# Antibody Fv mutants against a GIY-YIG domain-containing protein from Candidatus Omnitrophota

Target sequence: MRRKTLVVRKESKREGRFWAYIVECIDGTYYTGFTNDLEKRIKRHNDGLASKYTRSRLPVKFVWTKEYRQLGLALKAEIMIKGLTRLQKESLVKGKQL

Starting Fv, with heavy (HC) and light (LC) chains each numbered sequentially: VH: EVKLHQSGAELVNPGASVKISCKAPGYGLGNSPTEWVKQRPGHGLEWIGEILPPIGRTNYNEKFKDKATFTADTSSNTAYMQLSSLTSDDSAVYYCAKGYYSYWGQGTTVTVSS VL: DIELTQSPSSMYASLGERVTITCKASQDISNLLNWFQQKPGKSPKTLIYHANRLDDGVPSRFSGSGSGQDYSLIISSLEFEDMGIYYCLQRRGRQLTFGGGTKLELK

This is the structural model for those sequences.
Amino acid sequence: MRRKTLVVRKESKREGRFWAYIVECIDGTYYTGFTNDLEKRIKRHNDGLASKYTRSRLPVKFVWTKEYRQLGLALKAEIMIKGLTRLQKESLVKGKQL
Amino acid sequence: EVKLHQSGAELVNPGASVKISCKAPGYGLGNSPTEWVKQRPGHGLEWIGEILPPIGRTNYNEKFKDKATFTADTSSNTAYMQLSSLTSDDSAVYYCAKGYYSYWGQGTTVTVSS
Amino acid sequence: DIELTQSPSSMYASLGERVTITCKASQDISNLLNWFQQKPGKSPKTLIYHANRLDDGVPSRFSGSGSGQDYSLIISSLEFEDMGIYYCLQRRGRQLTFGGGTKLELK
């Protein structure tokens, strides 16, 4: 427990290229995630290997992405975006700031 | 109001190529797909395809896959469309759009001389 | 490819009139449909996205309805500034397609 908490804190400061994203499913619904490789992630989604939600709603496509230089920032962004209403997500996709 | 800025009008010979640019204002839109649309004089709108700037993934209308090539420069928030082997049928206004088509460029007129 | 058939191709209407423009898809498009207005010499402007969502700054006299294969754009009371050409676009398929357009002219 404490060791996993400490590891999570170290990993959240890990530098690199990370993305939070929204995909639009074939039924018009949104799915929010994060990744360190957008191309591999969208392929896994469309191969039906990424999540139960998107697996039944293929194909999916990115409608919003944002790059972060730290893992923790991308994870915080994913959590924040998952908490948004549909209208707020639509505003984000249309290039507006929240 | 957010506006996309496209490069200026082109007058070109048959068989030539042109490269049209589409620059988004800095924030928020640079990460969204860029859509490209054709409109011949007196005709409706025709979807050419799209590019996602961070990874450069492209999706072309099958009609245009041998005509149009999309690229993007994420550092300048600029997308490009190159049209090759131009003919009179390629004379049109070309638009870019972003943000679920909420934002459009002003259009770029391409005229292929005879 | 998913085909969109707009009706009518052109029409005349009077100020204050209720105007309805239709867009029929060749298959279910799950409300993944946008409506646009284009005035002469101008870029298209989004009116409606996701079949029934008004885009920012669009007057409330515009509305969208429909589902499945059948969609409508409604102008509840026509204004002079509403003259132009209206297009629908489907985004369900990998191959996006526009409708043929509807030219709206003042009577």
């Amino acid at each position: 427990m404490r060791r996993k908490t400490l590891v999570v804190r170290k990993e959240s400061k890990r530098e690199g290229r990370f993305w939070a994203y929204i995909v639009e499913c074939i039924d018009g619904t949104y799915y929010t995630g994060f990744t360190n490789d957008l191309e591999k992630r969208i392929k896994r989604h469309n191969d039906g290997l990424a999540s139960k939600y998107t697996r039944s709603r293929l194909p999916v496509k990115f409608v919003w992405t944002k790059e972060y230089r730290q893992l923790g920032l991308a994870l915080k962004a994913e959590i924040m975006i998952k908490g948004l209403t549909r209208l707020q997500k639509e505003s984000l996709v249309k290039g507006k700031q929240l | 109001e957010v506006k996309l800025h496209q490069s200026g009008a082109e007058l070109v010979n048959p068989g030539a190529s042109v490269k049209i640019s589409c620059k988004a204002p800095g924030y928020g839109l640079g990460n969204s797909p860029t859509e490209w649309v054709k409109q011949r004089p007196g005709h409706g709108l025709e979807w050419i395809g799209e590019i996602l700037p961070p990874i450069g993934r492209t999706n072309y209308n099958e009609k245009f896959k041998d005509k149009a090539t999309f690229t993007a420069d994420t550092s300048s928030n600029t997308a490009y469309m190159q049209l090759s082997s131009l003919t009179s049928d390629d004379s049109a206004v070309y638009y870019c759009a972003k943000g679920y088509y909420s934002y459009w460029g002003q259009g770029t007129t391409v005229t292929v001389s005879s | 490819d998913i085909e969109l058939t707009q009706s009518p191709s052109s029409m005349y209407a009077s100020l204050g009139e209720r105007v309805t423009i239709t867009c029929k898809a060749s298959q279910d498009i799950s409300n993944l449909l946008n409506w646009f207005q284009q005035k002469p010499g101008k870029s298209p402007k989004t009116l409606i996205y996701h079949a029934n969502r008004l885009d920012d700054g669009v007057p409330s006299r515009f509305s969208g309805s429909g589902s499945g294969q059948d969609y409508s754009l409604i102008i509840s009371s026509l204004e002079f500034e509403d003259m132009g050409i209206y297009y629908c676009l489907q985004r369900r398929g990998r191959q996006l397609t526009f409708g043929g357009g509807t030219k709206l002219e003042l009577k």

All structures and binding effects described here came from computation, not from experiment.

## The heavy-chain loops and CDR-L1

The combination of HC Asn31 to Tyr, HC Arg57 to Asp and LC Tyr49 to Trp was predicted to impair binding relative to the starting design, the initial baseline. Asn31 had hydrogen-bonded to the backbone of target Thr65, Arg57 had rested against target Ile42, and Tyr49 had hydrogen-bonded to target Glu90. The mutant docked differently and lost these contacts, with Tyr31 moving to target Met80, Leu84 and Gln97.

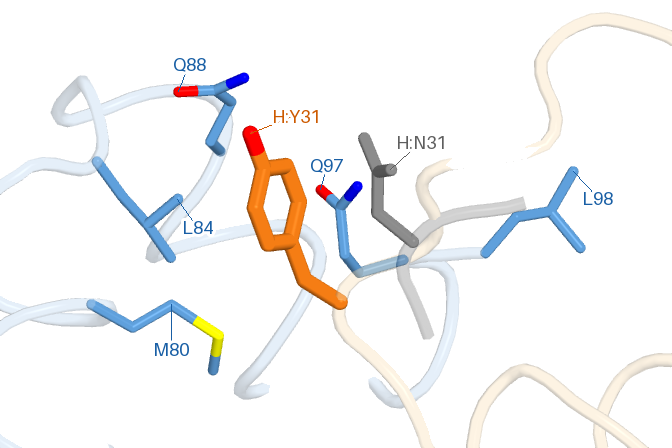
HC Asn31 to Tyr, overlaid in the new pose, with the old side chain gray, the new one orange, and target residues including Met80, Leu84 and Gln97 blue. Here and below, any dashes link polar atoms that lie close in one sampled model; the text goes by what most predictions agree on, which may be fewer bonds.

Predicted affinity fell sharply with HC Pro54 to Leu plus HC Gly99 to Trp. Pro54 had leaned on target Leu38, and Gly99 had grazed target Val93 and Lys94. The mutant could not be placed reliably, perhaps because the larger side chains lacked room.

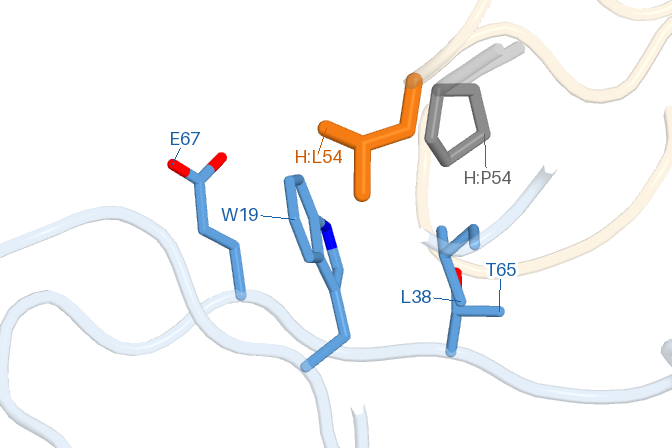
HC Pro54 to Leu near target Trp19, Leu38 and Thr65.

LC Leu32 to Arg, in CDR-L1, was predicted to be neutral. Leucine had contacted target Gly28, while arginine added a salt bridge to target Glu24 and hydrogen bonds to the backbone of Cys25 and Ile26. The cost of desolvating a charge may have offset these gains, and leucine stayed.

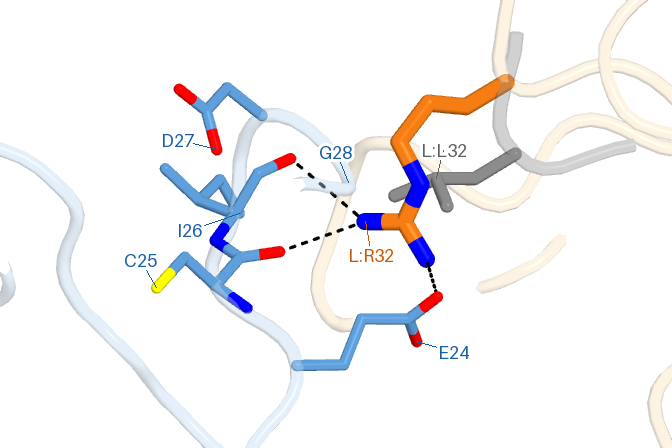
LC Leu32 to Arg beside target Glu24 through Gly28.

## CDR-L3 and the target strands

HC Ser32 to Phe with LC Arg91 to Asn was strongly disfavored by the calculation. Ser32 had only brushed target Val63, whereas Arg91 had formed a salt bridge with target Glu24. No dependable complex emerged, and either the added bulk or the lost charge could have been responsible.

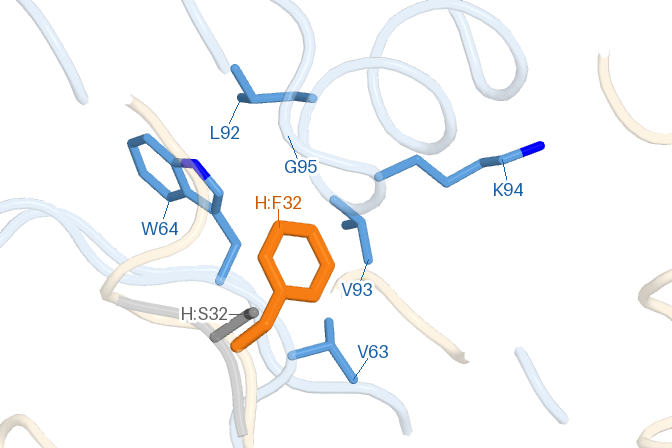
HC Ser32 to Phe, overlaid on the baseline pose near target Val63, Leu92 and Val93.

With LC Arg92 to Tyr, predicted binding was reduced. Both side chains lay against target Ile26, but only arginine hydrogen-bonded to its backbone, suggesting that nonpolar contact alone was insufficient here.

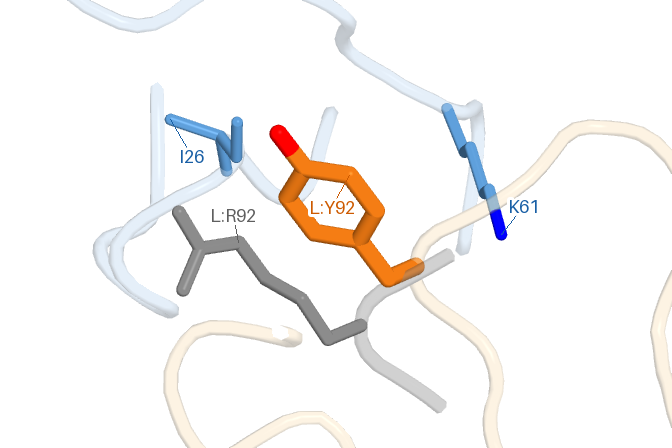
LC Arg92 to Tyr with target Ile26 and Lys61.

Together, HC Gly30 to Ser, HC Asn31 to Gln and HC Glu50 to Asp were predicted to improve binding, and the mutant became the baseline. Gln31 bonded to target Thr65 through its own backbone, while Ser30 and Asp50 made no lasting contact. Elsewhere, LC His50 gained a hydrogen bond to target Glu90, and the LC Gly93 backbone gained one to target Lys61. The Fv may have seated better overall, but no single mutation could be credited.

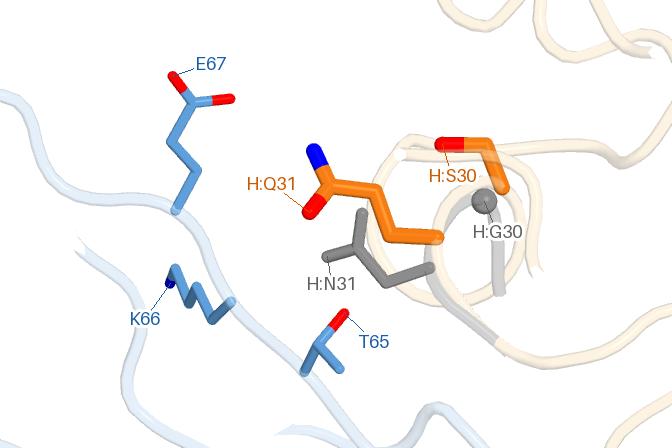
HC Asn31 to Gln and HC Gly30 to Ser alongside target Thr65, Lys66 and Glu67.

A mutant carrying LC His50 to Asn, LC Arg91 to Glu and LC Arg92 to Tyr was predicted to be highly deleterious. His50 had hydrogen-bonded to target Arg86 and Glu90, and the arginines had held target Glu24 and Ile26. The docking became uncertain, plausibly in part because Glu91 would repel its former partner, Glu24.

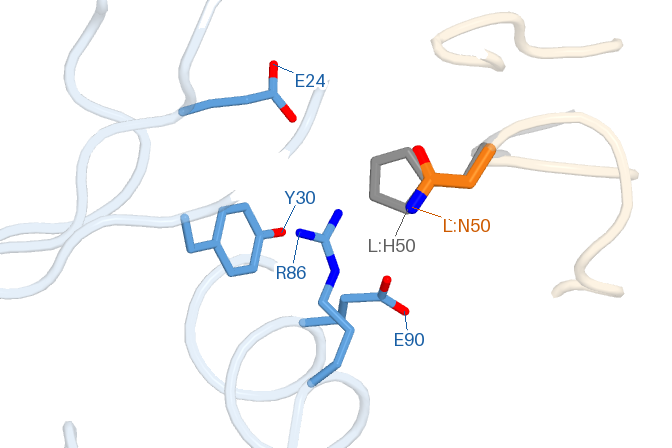
LC His50 to Asn, overlaid on the baseline pose near target Tyr30, Arg86 and Glu90.

Predicted affinity fell when LC Arg92 was changed to Lys. Like tyrosine, lysine kept the contact with target Ile26 but lost the backbone hydrogen bond. This pointed to the reach and geometry of the guanidinium group, beyond its positive charge.

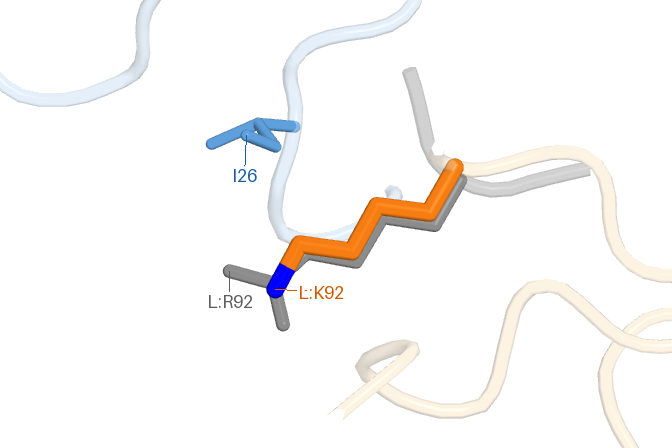
LC Arg92 to Lys next to target Ile26.

## CDR-H1 and the target helix around Lys94

The calculation disfavored HC Gln31 to Ala combined with HC Tyr103 to Glu. Ala31 still made a main-chain bond to target Thr65. Tyr103, in CDR-H3, had lain against target Lys94 and bonded to its backbone, but glutamate made no persistent contact despite its complementary charge. LC Tyr49 also lost its bond to target Glu90.

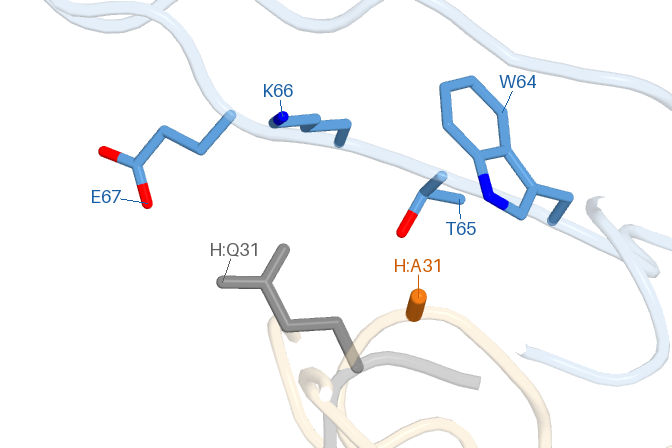
HC Gln31 to Ala near target Trp64, Thr65 and Lys66.

HC Ser32 to Gln was predicted to be beneficial and was carried into the baseline. Where serine had just grazed target Val63, glutamine hydrogen-bonded to the backbone of target Leu92 and nestled against Val93. Its longer, flexible side chain apparently bridged a gap that serine could not. HC Gln31 now paired backbone to backbone with target Thr65.

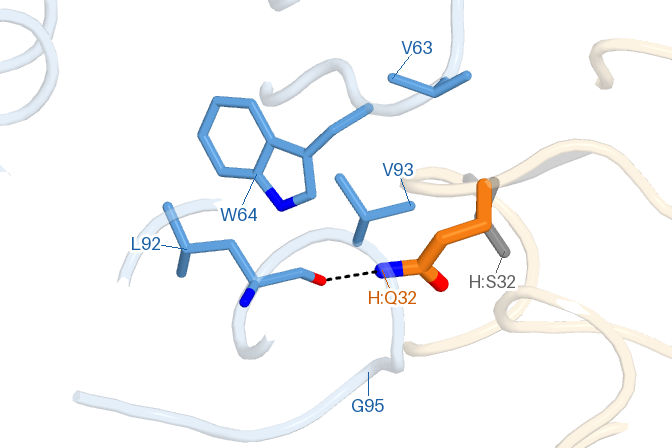
HC Ser32 to Gln among target Val63, Leu92 and Val93.

For HC Gly99 to Arg, LC Tyr49 to Ala and LC Arg91 to Lys together, predicted binding was greatly reduced. The mutations added bulk and positive charge near target Lys94, removed the tyrosine that bonded to target Glu90, and shortened the partner of target Glu24. Without a trustworthy pose, their effects could not be separated.

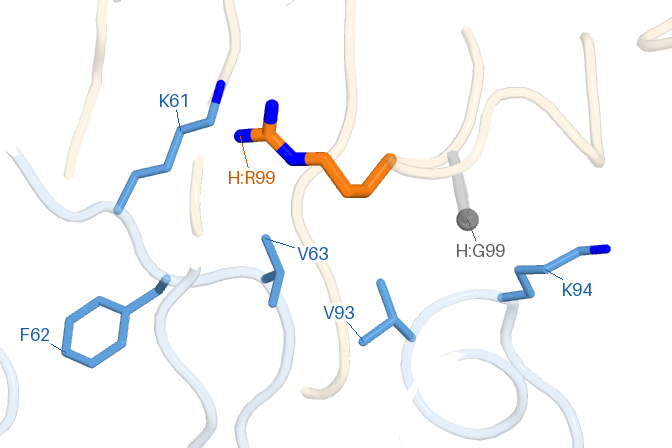
HC Gly99 to Arg, overlaid on the baseline pose near target Val63, Val93 and Lys94.

Changing both HC Ser30 and LC Ser30 to Gly was predicted to impair binding. The light-chain contact with target Asp27 faded, as did the faint heavy-chain contact with target Thr65, and HC Gln32 shifted from target Val93 to Trp64. Glycine may have loosened either loop.

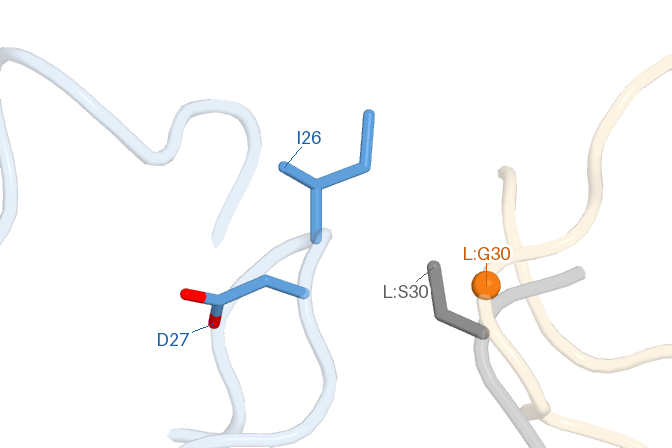
LC Ser30 to Gly beside target Ile26 and Asp27.

## CDR-L2 and the target's charged patches

A steep fall in predicted affinity followed HC Leu52 to Phe, LC Tyr49 to Arg and LC Asp55 to Trp. Leu52 had sat against target Phe62 and Thr65, the framework residue Tyr49 had flanked target Lys94, and Asp55 had formed a salt bridge with that lysine. No binding mode was credible, possibly because Lys94 lost an acidic partner and gained a basic neighbor.

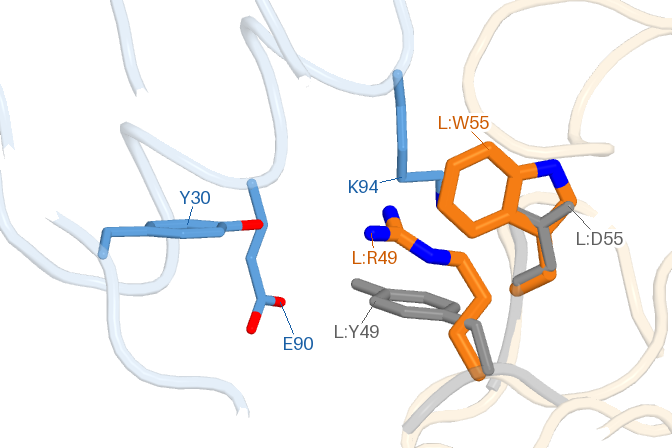
LC Tyr49 to Arg and LC Asp55 to Trp, overlaid on the baseline pose near target Tyr30, Glu90 and Lys94.

HC Pro54 to Ala, LC Tyr49 to Asn and LC Arg91 to Val were jointly predicted to be deleterious. Position 54 remained a marginal contact, but Asn49 lost the bond to target Glu90 and scarcely reached Lys94. Val91 kept the main-chain bond to target Lys61 and gave up the Glu24 salt bridge. Removing a positive charge near Lys61 apparently did not make up for these losses.

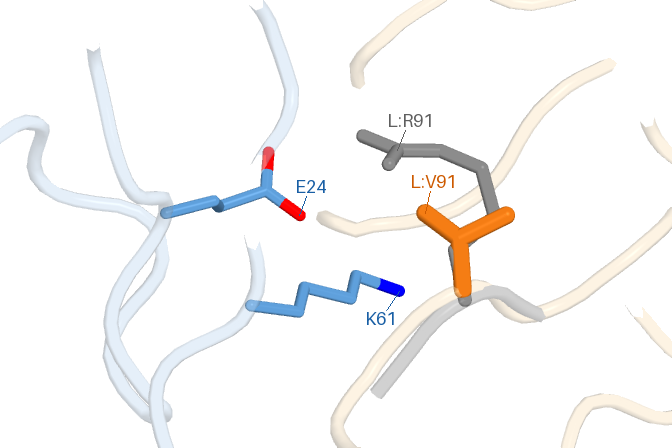
LC Arg91 to Val with target Glu24 and Lys61.

The calculation heavily disfavored LC Leu32 to Ala, LC Arg53 to Gln and LC Leu96 to Asp in combination. Ala32 no longer reached target Gly28, and Gln53 lost both the salt bridge to target Glu90 and the contact with Leu87. Asp96 remained only loosely associated with target Lys61, offering little in return.

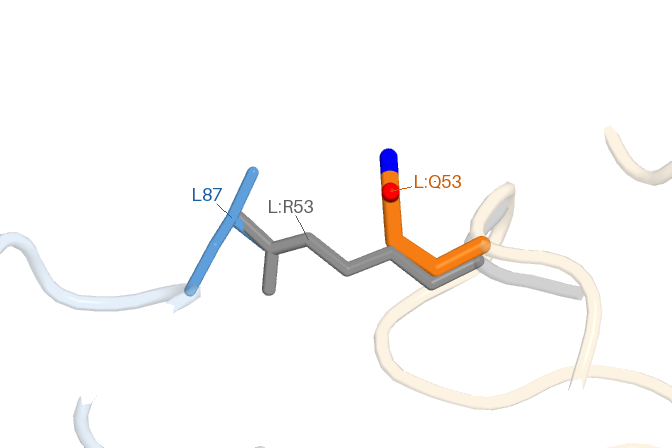
LC Arg53 to Gln, overlaid in the new pose near target Leu87.

## The interface rim

Predicted affinity rose with HC Thr34 to Val plus LC Arg94 to Thr, making this mutant the baseline. Arg94 had skimmed target Asn46 and Pro59, and neither new residue engaged the target steadily. The contacts did not explain the gain.

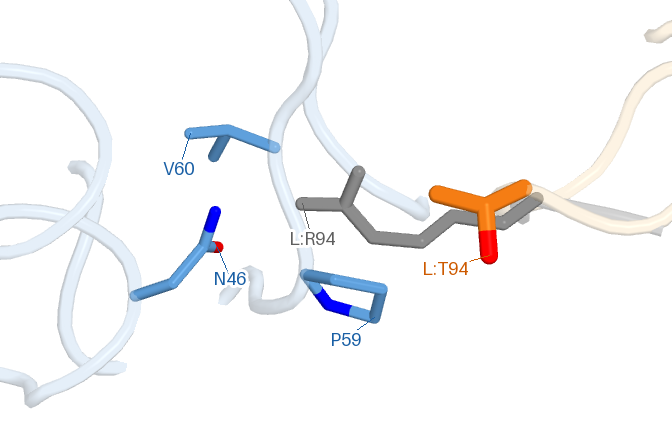
LC Arg94 to Thr near target Asn46, Pro59 and Val60.

Predicted binding was essentially unchanged by HC Tyr103 to Leu with LC Arg53 to Lys, and the baseline was retained. Lys53 preserved the salt bridge to target Glu90, though not the Leu87 contact, suggesting that charge mattered most there. Tyr103 was by then only peripheral, and as Leu103 lost touch with the target, HC Ser102 picked up contacts with target Lys94.

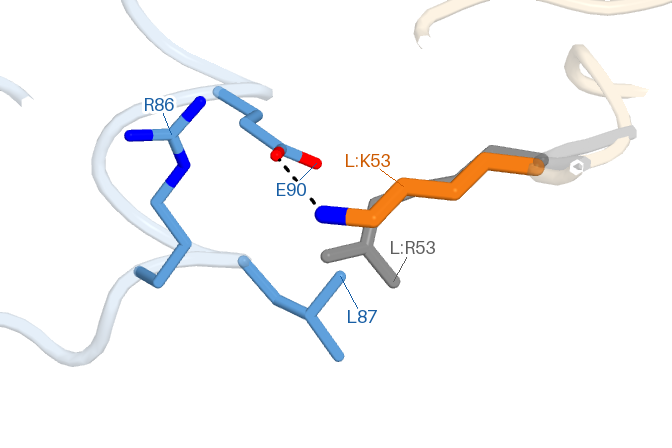
LC Arg53 to Lys with target Arg86, Leu87 and Glu90.

The pair HC Gln31 to Ser and HC Gln32 to Ala was predicted to impair binding. Ser31 kept the backbone pairing with target Thr65 but lay less closely against it. Ala32 could not hydrogen-bond to target Leu92, consistent with the earlier predicted benefit of glutamine there.

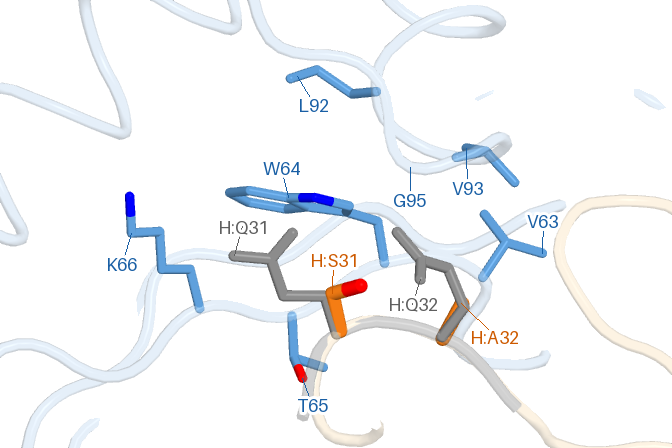
HC Gln31 to Ser and HC Gln32 to Ala near target Thr65, Leu92 and Val93.

## The whole interface

The best design, predicted to bind far better than the start and with a confidently modelled interface, carried HC Gly30 to Ser, Asn31 to Gln, Ser32 to Gln, Thr34 to Val and Glu50 to Asp, plus LC Arg94 to Thr.

Final sequence: VH: EVKLHQSGAELVNPGASVKISCKAPGYGLSQQPVEWVKQRPGHGLEWIGDILPPIGRTNYNEKFKDKATFTADTSSNTAYMQLSSLTSDDSAVYYCAKGYYSYWGQGTTVTVSS VL: DIELTQSPSSMYASLGERVTITCKASQDISNLLNWFQQKPGKSPKTLIYHANRLDDGVPSRFSGSGSGQDYSLIISSLEFEDMGIYYCLQRRGTQLTFGGGTKLELK

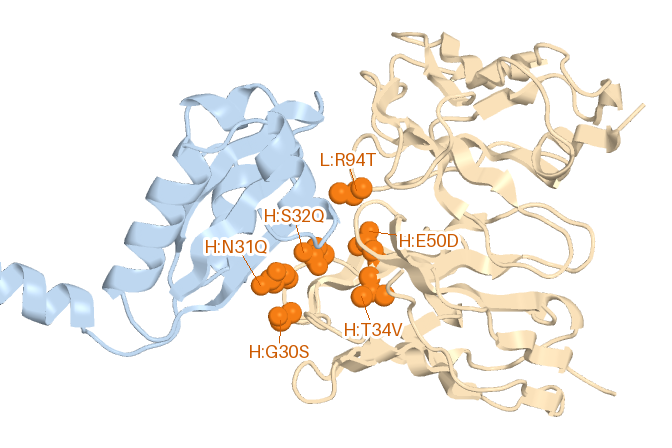
The final complex, with the target pale blue, the Fv pale orange, and side chains that differ from the start as orange spheres.

The predictions favored side chains able to reach the target's exposed backbone: glutamine at HC 32 for target Leu92, and arginine at LC 92 for target Ile26. HC Ser30 and Gln31 bonded to target Thr65 through their main chains.

The favored designs also matched the target's charges, with LC Arg91 at Glu24, a basic residue at LC 53 for Glu90, and LC Asp55 and Asp56 at Lys94 and Lys96. Tyrosines supplied both hydrogen bonds and nonpolar contact, LC Tyr49 at target Glu90 and Lys94, and HC Tyr100 at target Glu24, Tyr30 and Val93. Aliphatic HC Leu52 and Ile55 covered target Phe62 and Leu38, respectively.

The calculations argued against swapping LC Arg92 for lysine or tyrosine. Every mutant that replaced LC Tyr49 or Arg91, or enlarged HC Gly99, was also disfavored, although these were always tested alongside other mutations.